# Antibody mutations at the surface of a YcfA family protein

The target is a YcfA family protein from Pseudomonadota: MYRVYKRYMNSADLIRELKKAGWMEVRSRGSHHIFRHPDHGHSVTVPHPKKGLGKGLVAAIRKQAGLK

The starting antibody Fv, with heavy (HC) and light (LC) chains each numbered sequentially: VH: QVQLQESGPGLVKPSQTLSLTCSFSGFSLSTYMTGVGWIRQPSGKGLEWLAHIYDDDEKSYNPSLKSRLTISKDTSKNQVSLKITSVTAADTAVYFCARLDEDKARFDSWGQGTLVTVSS VL: DIQMTQSTSSLSASVGDRVTITCRASQSIGNFLNWYQQKPGKAVKLLIYWASFLQSGVPSRFSGSGSGTDYTLTISSLQQEDFATYFCQQTYSLAPTFGQGTKLEIK

Structure prediction before any mutation:
Amino acid sequence: MYRVYKRYMNSADLIRELKKAGWMEVRSRGSHHIFRHPDHGHSVTVPHPKKGLGKGLVAAIRKQAGLK
Amino acid sequence: QVQLQESGPGLVKPSQTLSLTCSFSGFSLSTYMTGVGWIRQPSGKGLEWLAHIYDDDEKSYNPSLKSRLTISKDTSKNQVSLKITSVTAADTAVYFCARLDEDKARFDSWGQGTLVTVSS
Amino acid sequence: DIQMTQSTSSLSASVGDRVTITCRASQSIGNFLNWYQQKPGKAVKLLIYWASFLQSGVPSRFSGSGSGTDYTLTISSLQQEDFATYFCQQTYSLAPTFGQGTKLEIK
């Protein structure tokens, strides 16, 4: 029987990572915080505050933000 | 196909309220990170941003006109309205509405504009 | 409130010329700067967003550059249809303001 491991990330930690990479928060839409970086030509949105973001959502946000 | 069209009274007397409607098609204000803004241009002059409204009903107003402006939307009718109170001759301009792409912070589709003249 | 200044109100040029239009912000705007084209009788057209990204459908002779407070729109080889008025706009703040415009005229 195979176990599926889910890794959750605190939204504050993800936002800290975005800010270190030069992303700026511009406004929020309820719990959704909108970030921009002039070199990427688009916005990135993070649900915040959240104690655990799903693995797929974290991966999608990191990809949108150009993080590895 | 995105299209926006402004409609207004053409002529308004000083001290009255100017009401403008933007009717649009090819997009909806139920769409995430979408907005509509109003920009005006007096004859022979530049563009002046007035206000915009997002799909989540959040609004932003030009601070120099703040107390005179009201923006609202009717999502089911694909319309956005702007009211300007206590108009003077300085409010004579061509009025444009434009789709705001919040994801890229840009006005990427504009109406042709409608002239409003404030005259006694 | 962030003021946008286009110090040149009118510029004369010929077809084939390289043309540069400038825009200055009253504070640093982090490259959140758009360029628009306006022709009489036509809808305003977005050309460049965030200083250097070319809008879909805009010819590659248009380009944008700059940083901090100083930004430029360049037309590498001017065409007959490029005679128009050009506006910059900052989108750094939620109160996006325009420059006064630069009218590009036939020499």

All structures and binding outcomes here are computed predictions, with no measured affinities behind them.

## The heavy-chain loops and CDR-L2

The first candidate, HC Y32R in CDR-H1, comes out behind the starting design in the prediction. HC Tyr32 rests against target Arg29, whereas its replacement cannot be placed reliably. Repulsion between the arginines is a plausible cause. The starting design remains the parent, the best design so far and the basis for further mutations.

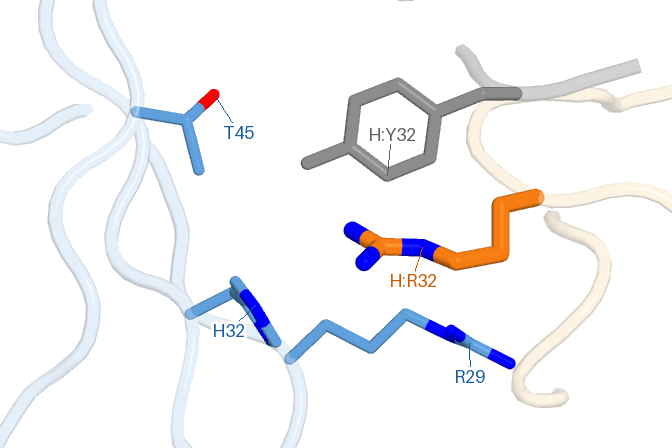
HC Y32R near target Arg29, His32 and Thr45, with the old side chain gray, the new one orange and target residues blue. These views use one predicted model apiece and draw its polar contacts as dashes; the text follows the consensus of the predictions, so the two can differ.

With HC K104T in CDR-H3, predicted binding is reduced. HC Lys104 lies against target Gly41, and a short, branched threonine may lack the reach to do so, although its modelled position is uncertain. The lysine stays.

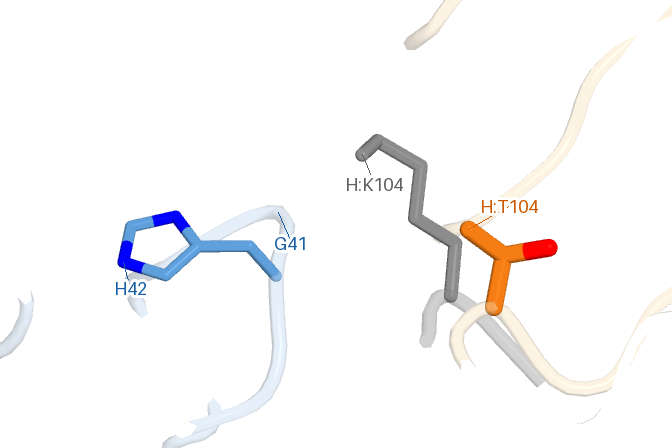
HC K104T beside target Gly41 and His42.

HC K104H, at the same site, is computed to be unfavorable and is also set aside. No dependable geometry emerges for histidine. Like threonine, it gives up lysine's flexible length and steady positive charge, either of which might matter.

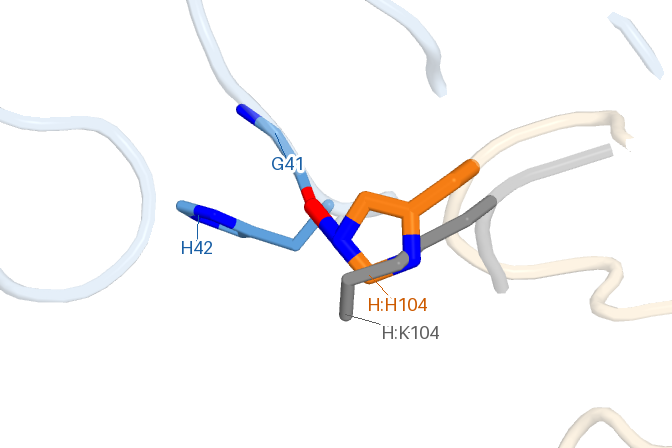
HC K104H with target Gly41 and His42.

Pairing HC E58R in CDR-H2 with LC F53Y in CDR-L2 is predicted to diminish binding. In the parent, HC Glu58 grazes target Arg27, and LC Phe53 covers the target loop at Asp39, His40 and Gly41. Neither replacement is placed with confidence. The charge reversal or the added hydroxyl could be responsible, and both are dropped.

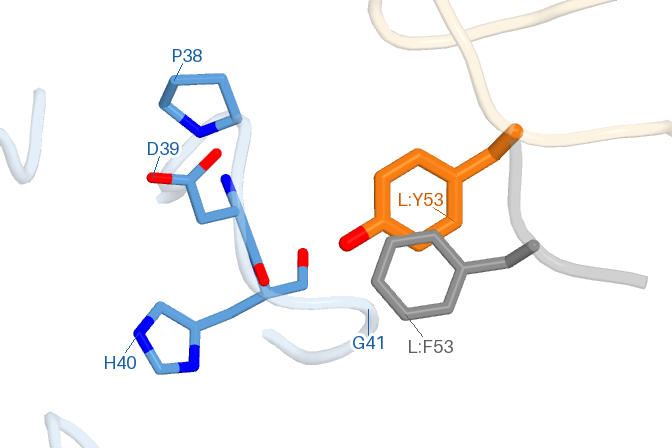
LC F53Y along the target loop from Pro38 to Gly41.

## Around target Met24 and the Pro38 loop

LC G30K in CDR-L1 is predicted to boost binding greatly. The glycine only brushes target Pro38, while the lysine lies against target Met24, probably using the hydrocarbon part of its side chain to cover this nonpolar residue. Elsewhere, HC Glu58 settles against target Arg27, and HC Lys104 and LC Tyr49 lose their packing with target Gly41. This candidate becomes the parent.

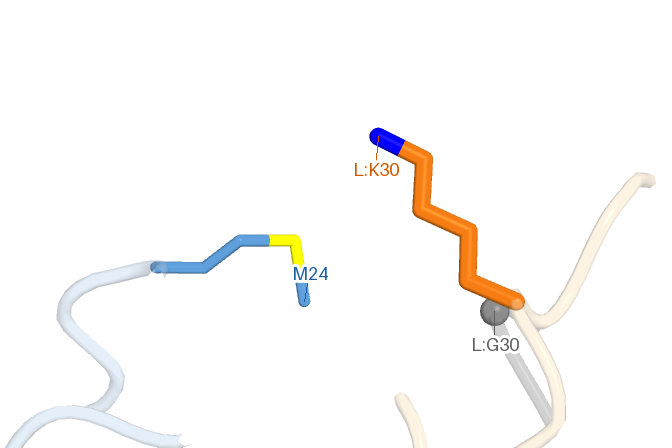
LC G30K next to target Met24.

The neighboring mutation LC N31K comes out ahead in the prediction. Lysine preserves the asparagine's contact with target Pro38 and adds a salt bridge to target Asp39. Gaining a charge pair without sacrificing packing likely explains the advantage, and the mutation is carried forward.

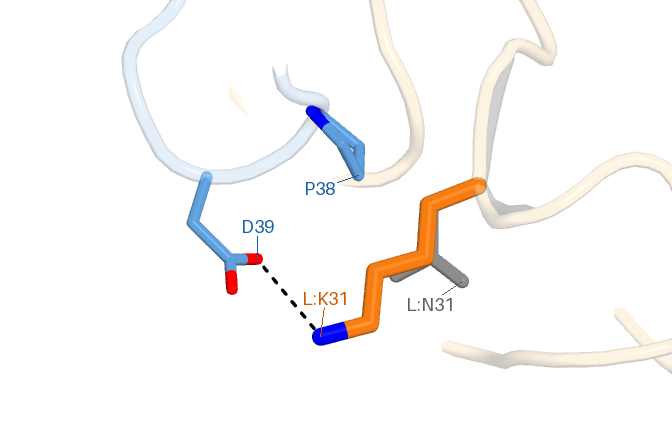
LC N31K with target Pro38 and Asp39.

Together, HC Y54D in CDR-H2 and LC F53R are computed to be highly unfavorable. The parent sets HC Tyr54 against target Arg27 and LC Phe53 against target Asp39 and Gly41. Trading broad rings for charged groups may cost packing, but the new geometry is unresolved and the effects cannot be separated. Neither mutation is kept.

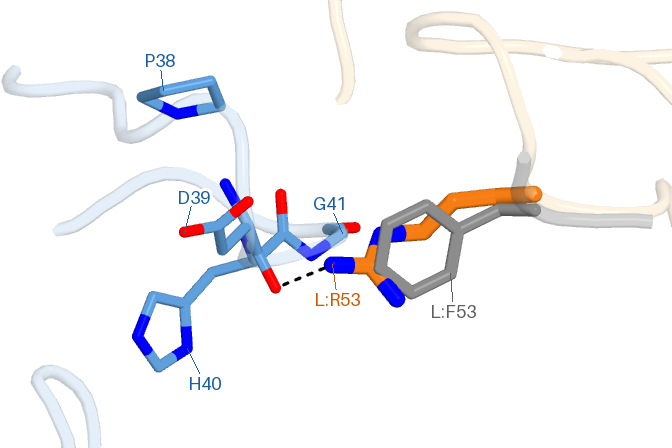
LC F53R near target Pro38, Asp39, His40 and Gly41.

LC F32R in CDR-L1 falls far behind the parent in the prediction. LC Phe32 nestles among target Met24, Arg36, His37 and Pro38, and the model finds no trustworthy placement for arginine. A flexible cation presumably fills this space poorly and may be repelled by target Arg36.

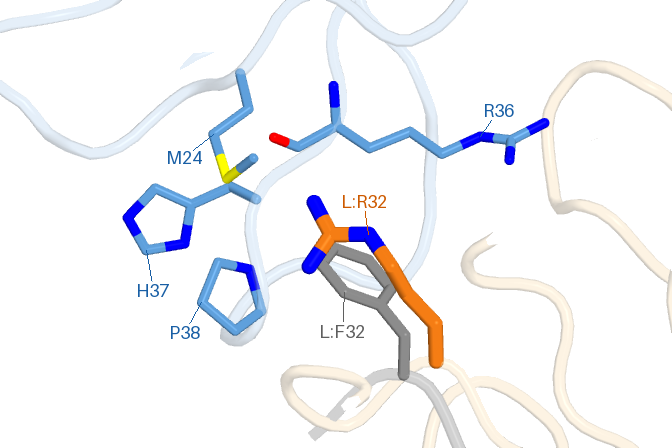
LC F32R among target Met24, Arg36, His37 and Pro38.

## Target Arg27, Arg29 and the neighboring strands

When HC D56N and HC S60F are combined in CDR-H2, predicted binding is improved. HC Asn56 gives up the aspartate's salt bridges to target Arg27 and Arg29 but still leans on Arg29. HC Phe60 meets target Arg27, where serine had no lasting contact; aromatic rings often pack well against arginine's flat guanidinium group.

HC Glu58 also gains a salt bridge to target Arg27, and HC Met33 reaches target Arg29, while LC Phe32 loses target His37 and LC Tyr92 loses target Met24. The gains apparently outweigh the losses, though neither mutation can be credited alone. Both enter the parent.

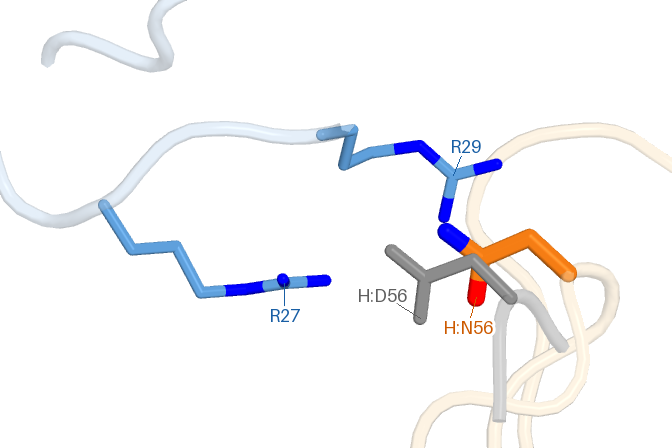
HC D56N beside target Arg27 and Arg29.

HC D55S, also in CDR-H2, is predicted to be harmful. The aspartate's salt bridge to target Arg29 becomes a hydrogen bond, and HC Met33 slips off that arginine. A neutral hydroxyl seems an incomplete substitute for a carboxylate, so the aspartate stays.

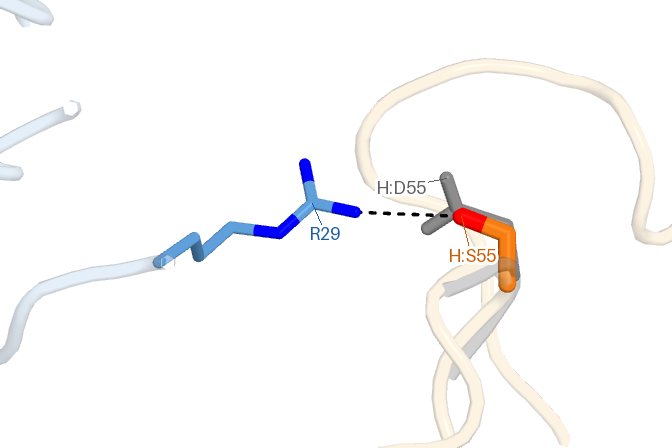
HC D55S with target Arg29.

The candidate carrying LC Y49I in the framework and LC L94Y in CDR-L3 comes out behind in the prediction. LC position 49 only skims target Gly41 with either residue. LC Leu94, however, rests on target Arg27, and tyrosine finds no stable partner. HC Lys104 gains a hydrogen bond to the target Gly41 backbone, while HC Asp103 loses its packing with target His42. The lost packing may explain the result, but neither mutation is isolated, and neither is retained.

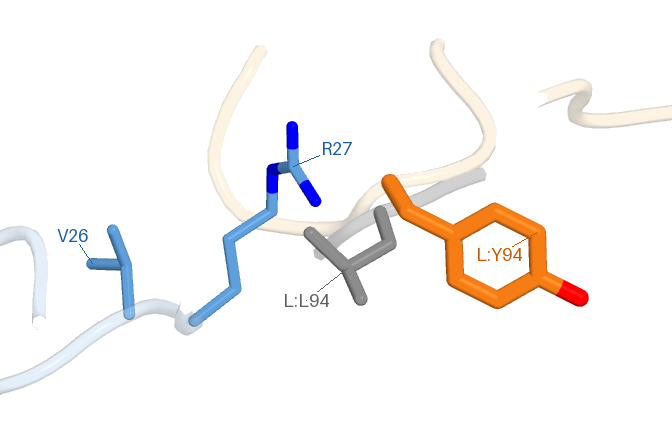
LC L94Y near target Val26 and Arg27.

HC D103I in CDR-H3, combined with LC F32W, is predicted to diminish binding sharply. HC Asp103 lies against target His42 and hydrogen-bonds to target Ser43 through both backbone and side chain; LC Phe32 contacts target Met24, Arg36 and Pro38. Isoleucine's side chain cannot hydrogen-bond, and tryptophan may be too bulky. Without a reliable structure for this pair, either explanation remains possible. The parent stands.

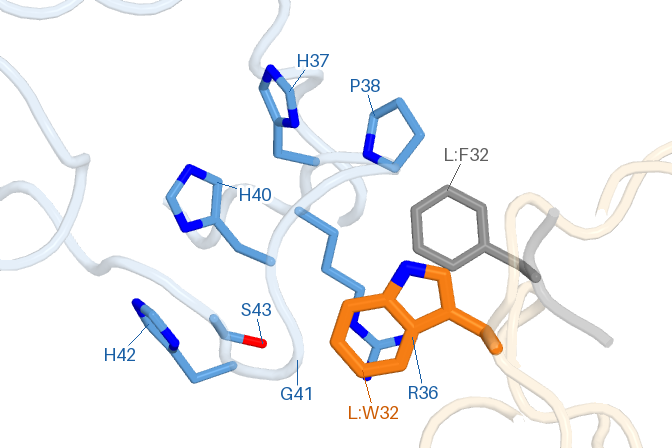
LC F32W with nearby target residues, including Arg36, His37 and Pro38.

For HC D55P, predicted binding is greatly reduced. Proline makes no persistent target contact, so the salt bridge to target Arg29 disappears, along with the packing of HC Met33 on that residue. Its rigid ring may also distort CDR-H2.

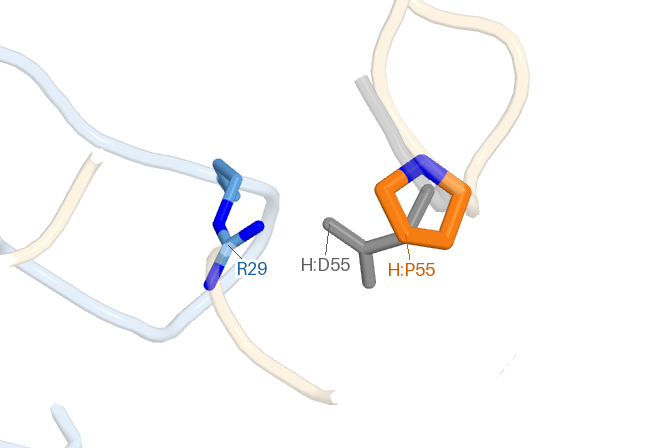
HC D55P near target Arg29.

HC M33L in CDR-H1 is computed to be unfavorable. Methionine spans target Arg29 and Ile34, whereas leucine keeps only Arg29. Both are hydrophobic, which suggests that the longer, unbranched chain matters for its reach. Methionine is retained.

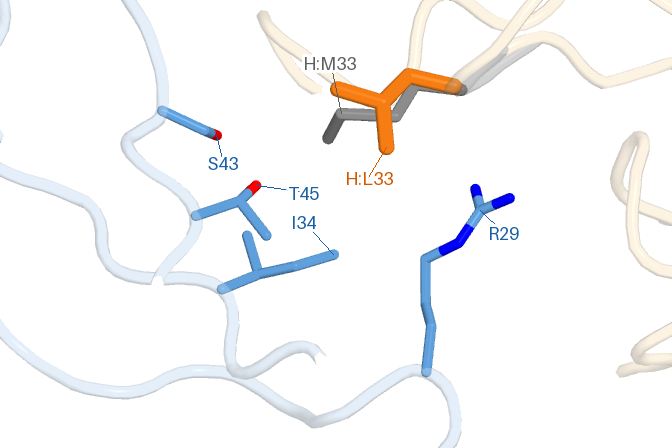
HC M33L with target Arg29, Ile34, Ser43 and Thr45.

HC D55Y comes out far behind the parent in the prediction. Tyrosine makes only glancing contact with target Arg29 in place of the salt bridge. HC Tyr32 and HC Met33 both lose that arginine, and HC Met33 also loses target Ile34. A new salt bridge from HC Glu58 to target Arg29 and a hydrogen bond from HC Lys104 to the target Gly41 backbone apparently fail to compensate.

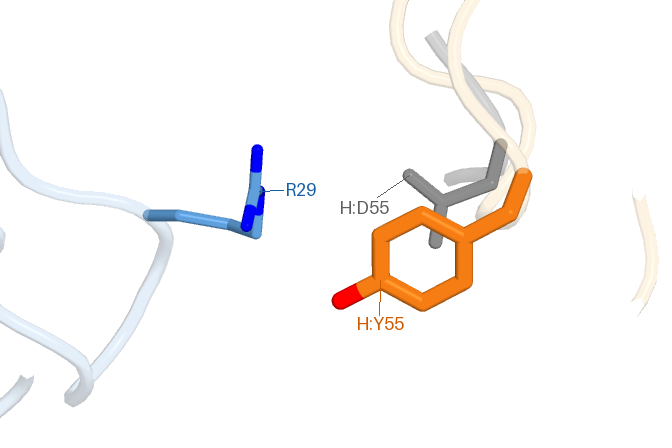
HC D55Y beside target Arg29.

## Across the interface, from target Pro38 to Arg27

LC F32S is predicted to be very harmful. Serine holds none of the ring's contacts with target Met24, Arg36 and Pro38. LC Trp50 gains hydrogen bonds to the target backbone at His37, Pro38 and His40 but leaves His42, and LC Phe53 leaves target Asp39. Taken with the arginine variant, this suggests that the site depends on the fit of the phenyl ring, which is kept.

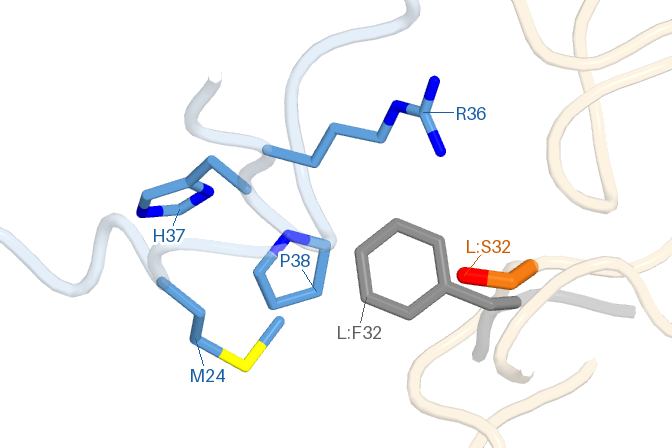
LC F32S among target Met24, Arg36, His37 and Pro38.

With HC D55W, predicted binding is reduced. Tryptophan lies against target Arg29 but cannot form the salt bridge. HC Tyr32 and HC Met33 lose that arginine, and HC Tyr54 loses target Arg27, while HC Glu58 and HC Lys104 gain the same bonds as with HC D55Y. Every replacement tried here removes the negative charge, the likely common cost. Bulk alone does not set the penalty, since tryptophan fares less badly than tyrosine.

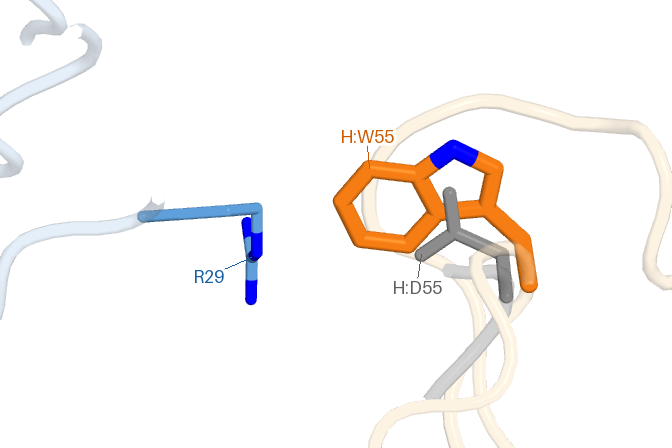
HC D55W next to target Arg29.

LC L94K is computed to be unfavorable and is not adopted. Leucine's packing against target Arg27 gives way to faint contact with target Val26 and Arg27. Like tyrosine, lysine seems unable to reproduce leucine's fit, and its charge may additionally repel the arginine.

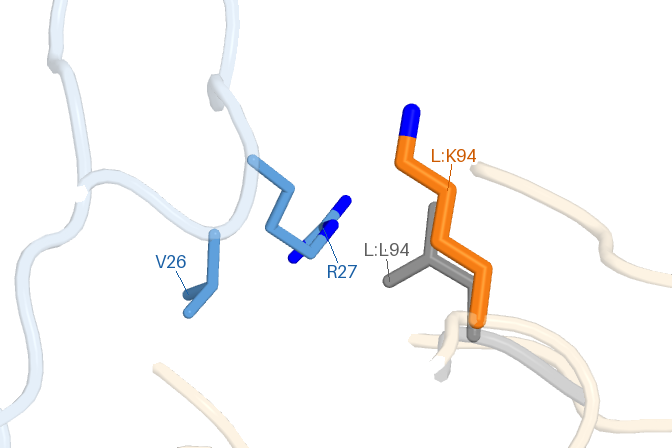
LC L94K with target Val26 and Arg27.

## What the target surface asks of a binder

The best design carries LC G30K, LC N31K, HC D56N and HC S60F. It comes out far ahead of the start in the prediction, with a confidently modelled interface.

Its sequence is: VH: QVQLQESGPGLVKPSQTLSLTCSFSGFSLSTYMTGVGWIRQPSGKGLEWLAHIYDNDEKFYNPSLKSRLTISKDTSKNQVSLKITSVTAADTAVYFCARLDEDKARFDSWGQGTLVTVSS VL: DIQMTQSTSSLSASVGDRVTITCRASQSIKKFLNWYQQKPGKAVKLLIYWASFLQSGVPSRFSGSGSGTDYTLTISSLQQEDFATYFCQQTYSLAPTFGQGTKLEIK

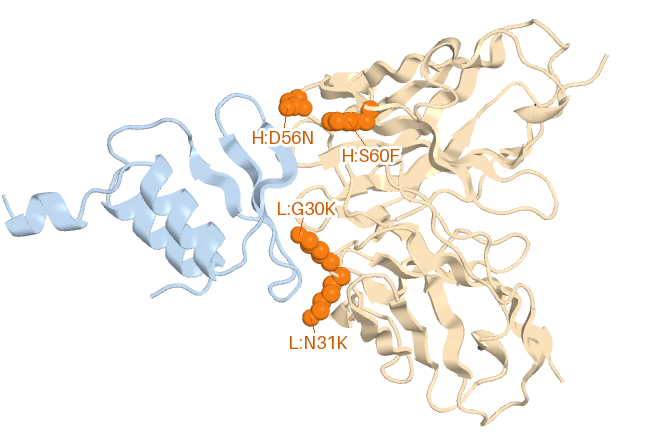
The whole final complex, with the target pale blue, the binder pale orange and side chains that differ from the start as orange spheres.

Around target Arg27 and Arg29, the predictions favor acidic groups supported by packing. HC Asp55, Glu58 and Glu102 supply the salt bridges, while HC Tyr32, Tyr54 and Phe60 provide aromatic surfaces. LC Leu94 adds nonpolar contact, and HC Met33 extends to target Ile34. Not every acid is required: asparagine serves at HC position 56, at least alongside HC Phe60.

Around target Met24 and the loop from His37 to Ser43, they favor lysines at LC positions 30 and 31, one for packing and the other also for pairing with target Asp39. LC Phe32, Trp50 and Phe53 cover the loop with rings, and HC Asp103 hydrogen-bonds to target Ser43.

The predictions argue most clearly against replacing LC Phe32 with a small or charged residue and against removing the carboxylate of HC Asp55. They also disfavor shortening HC Met33 and placing new positive charges beside the target's arginines.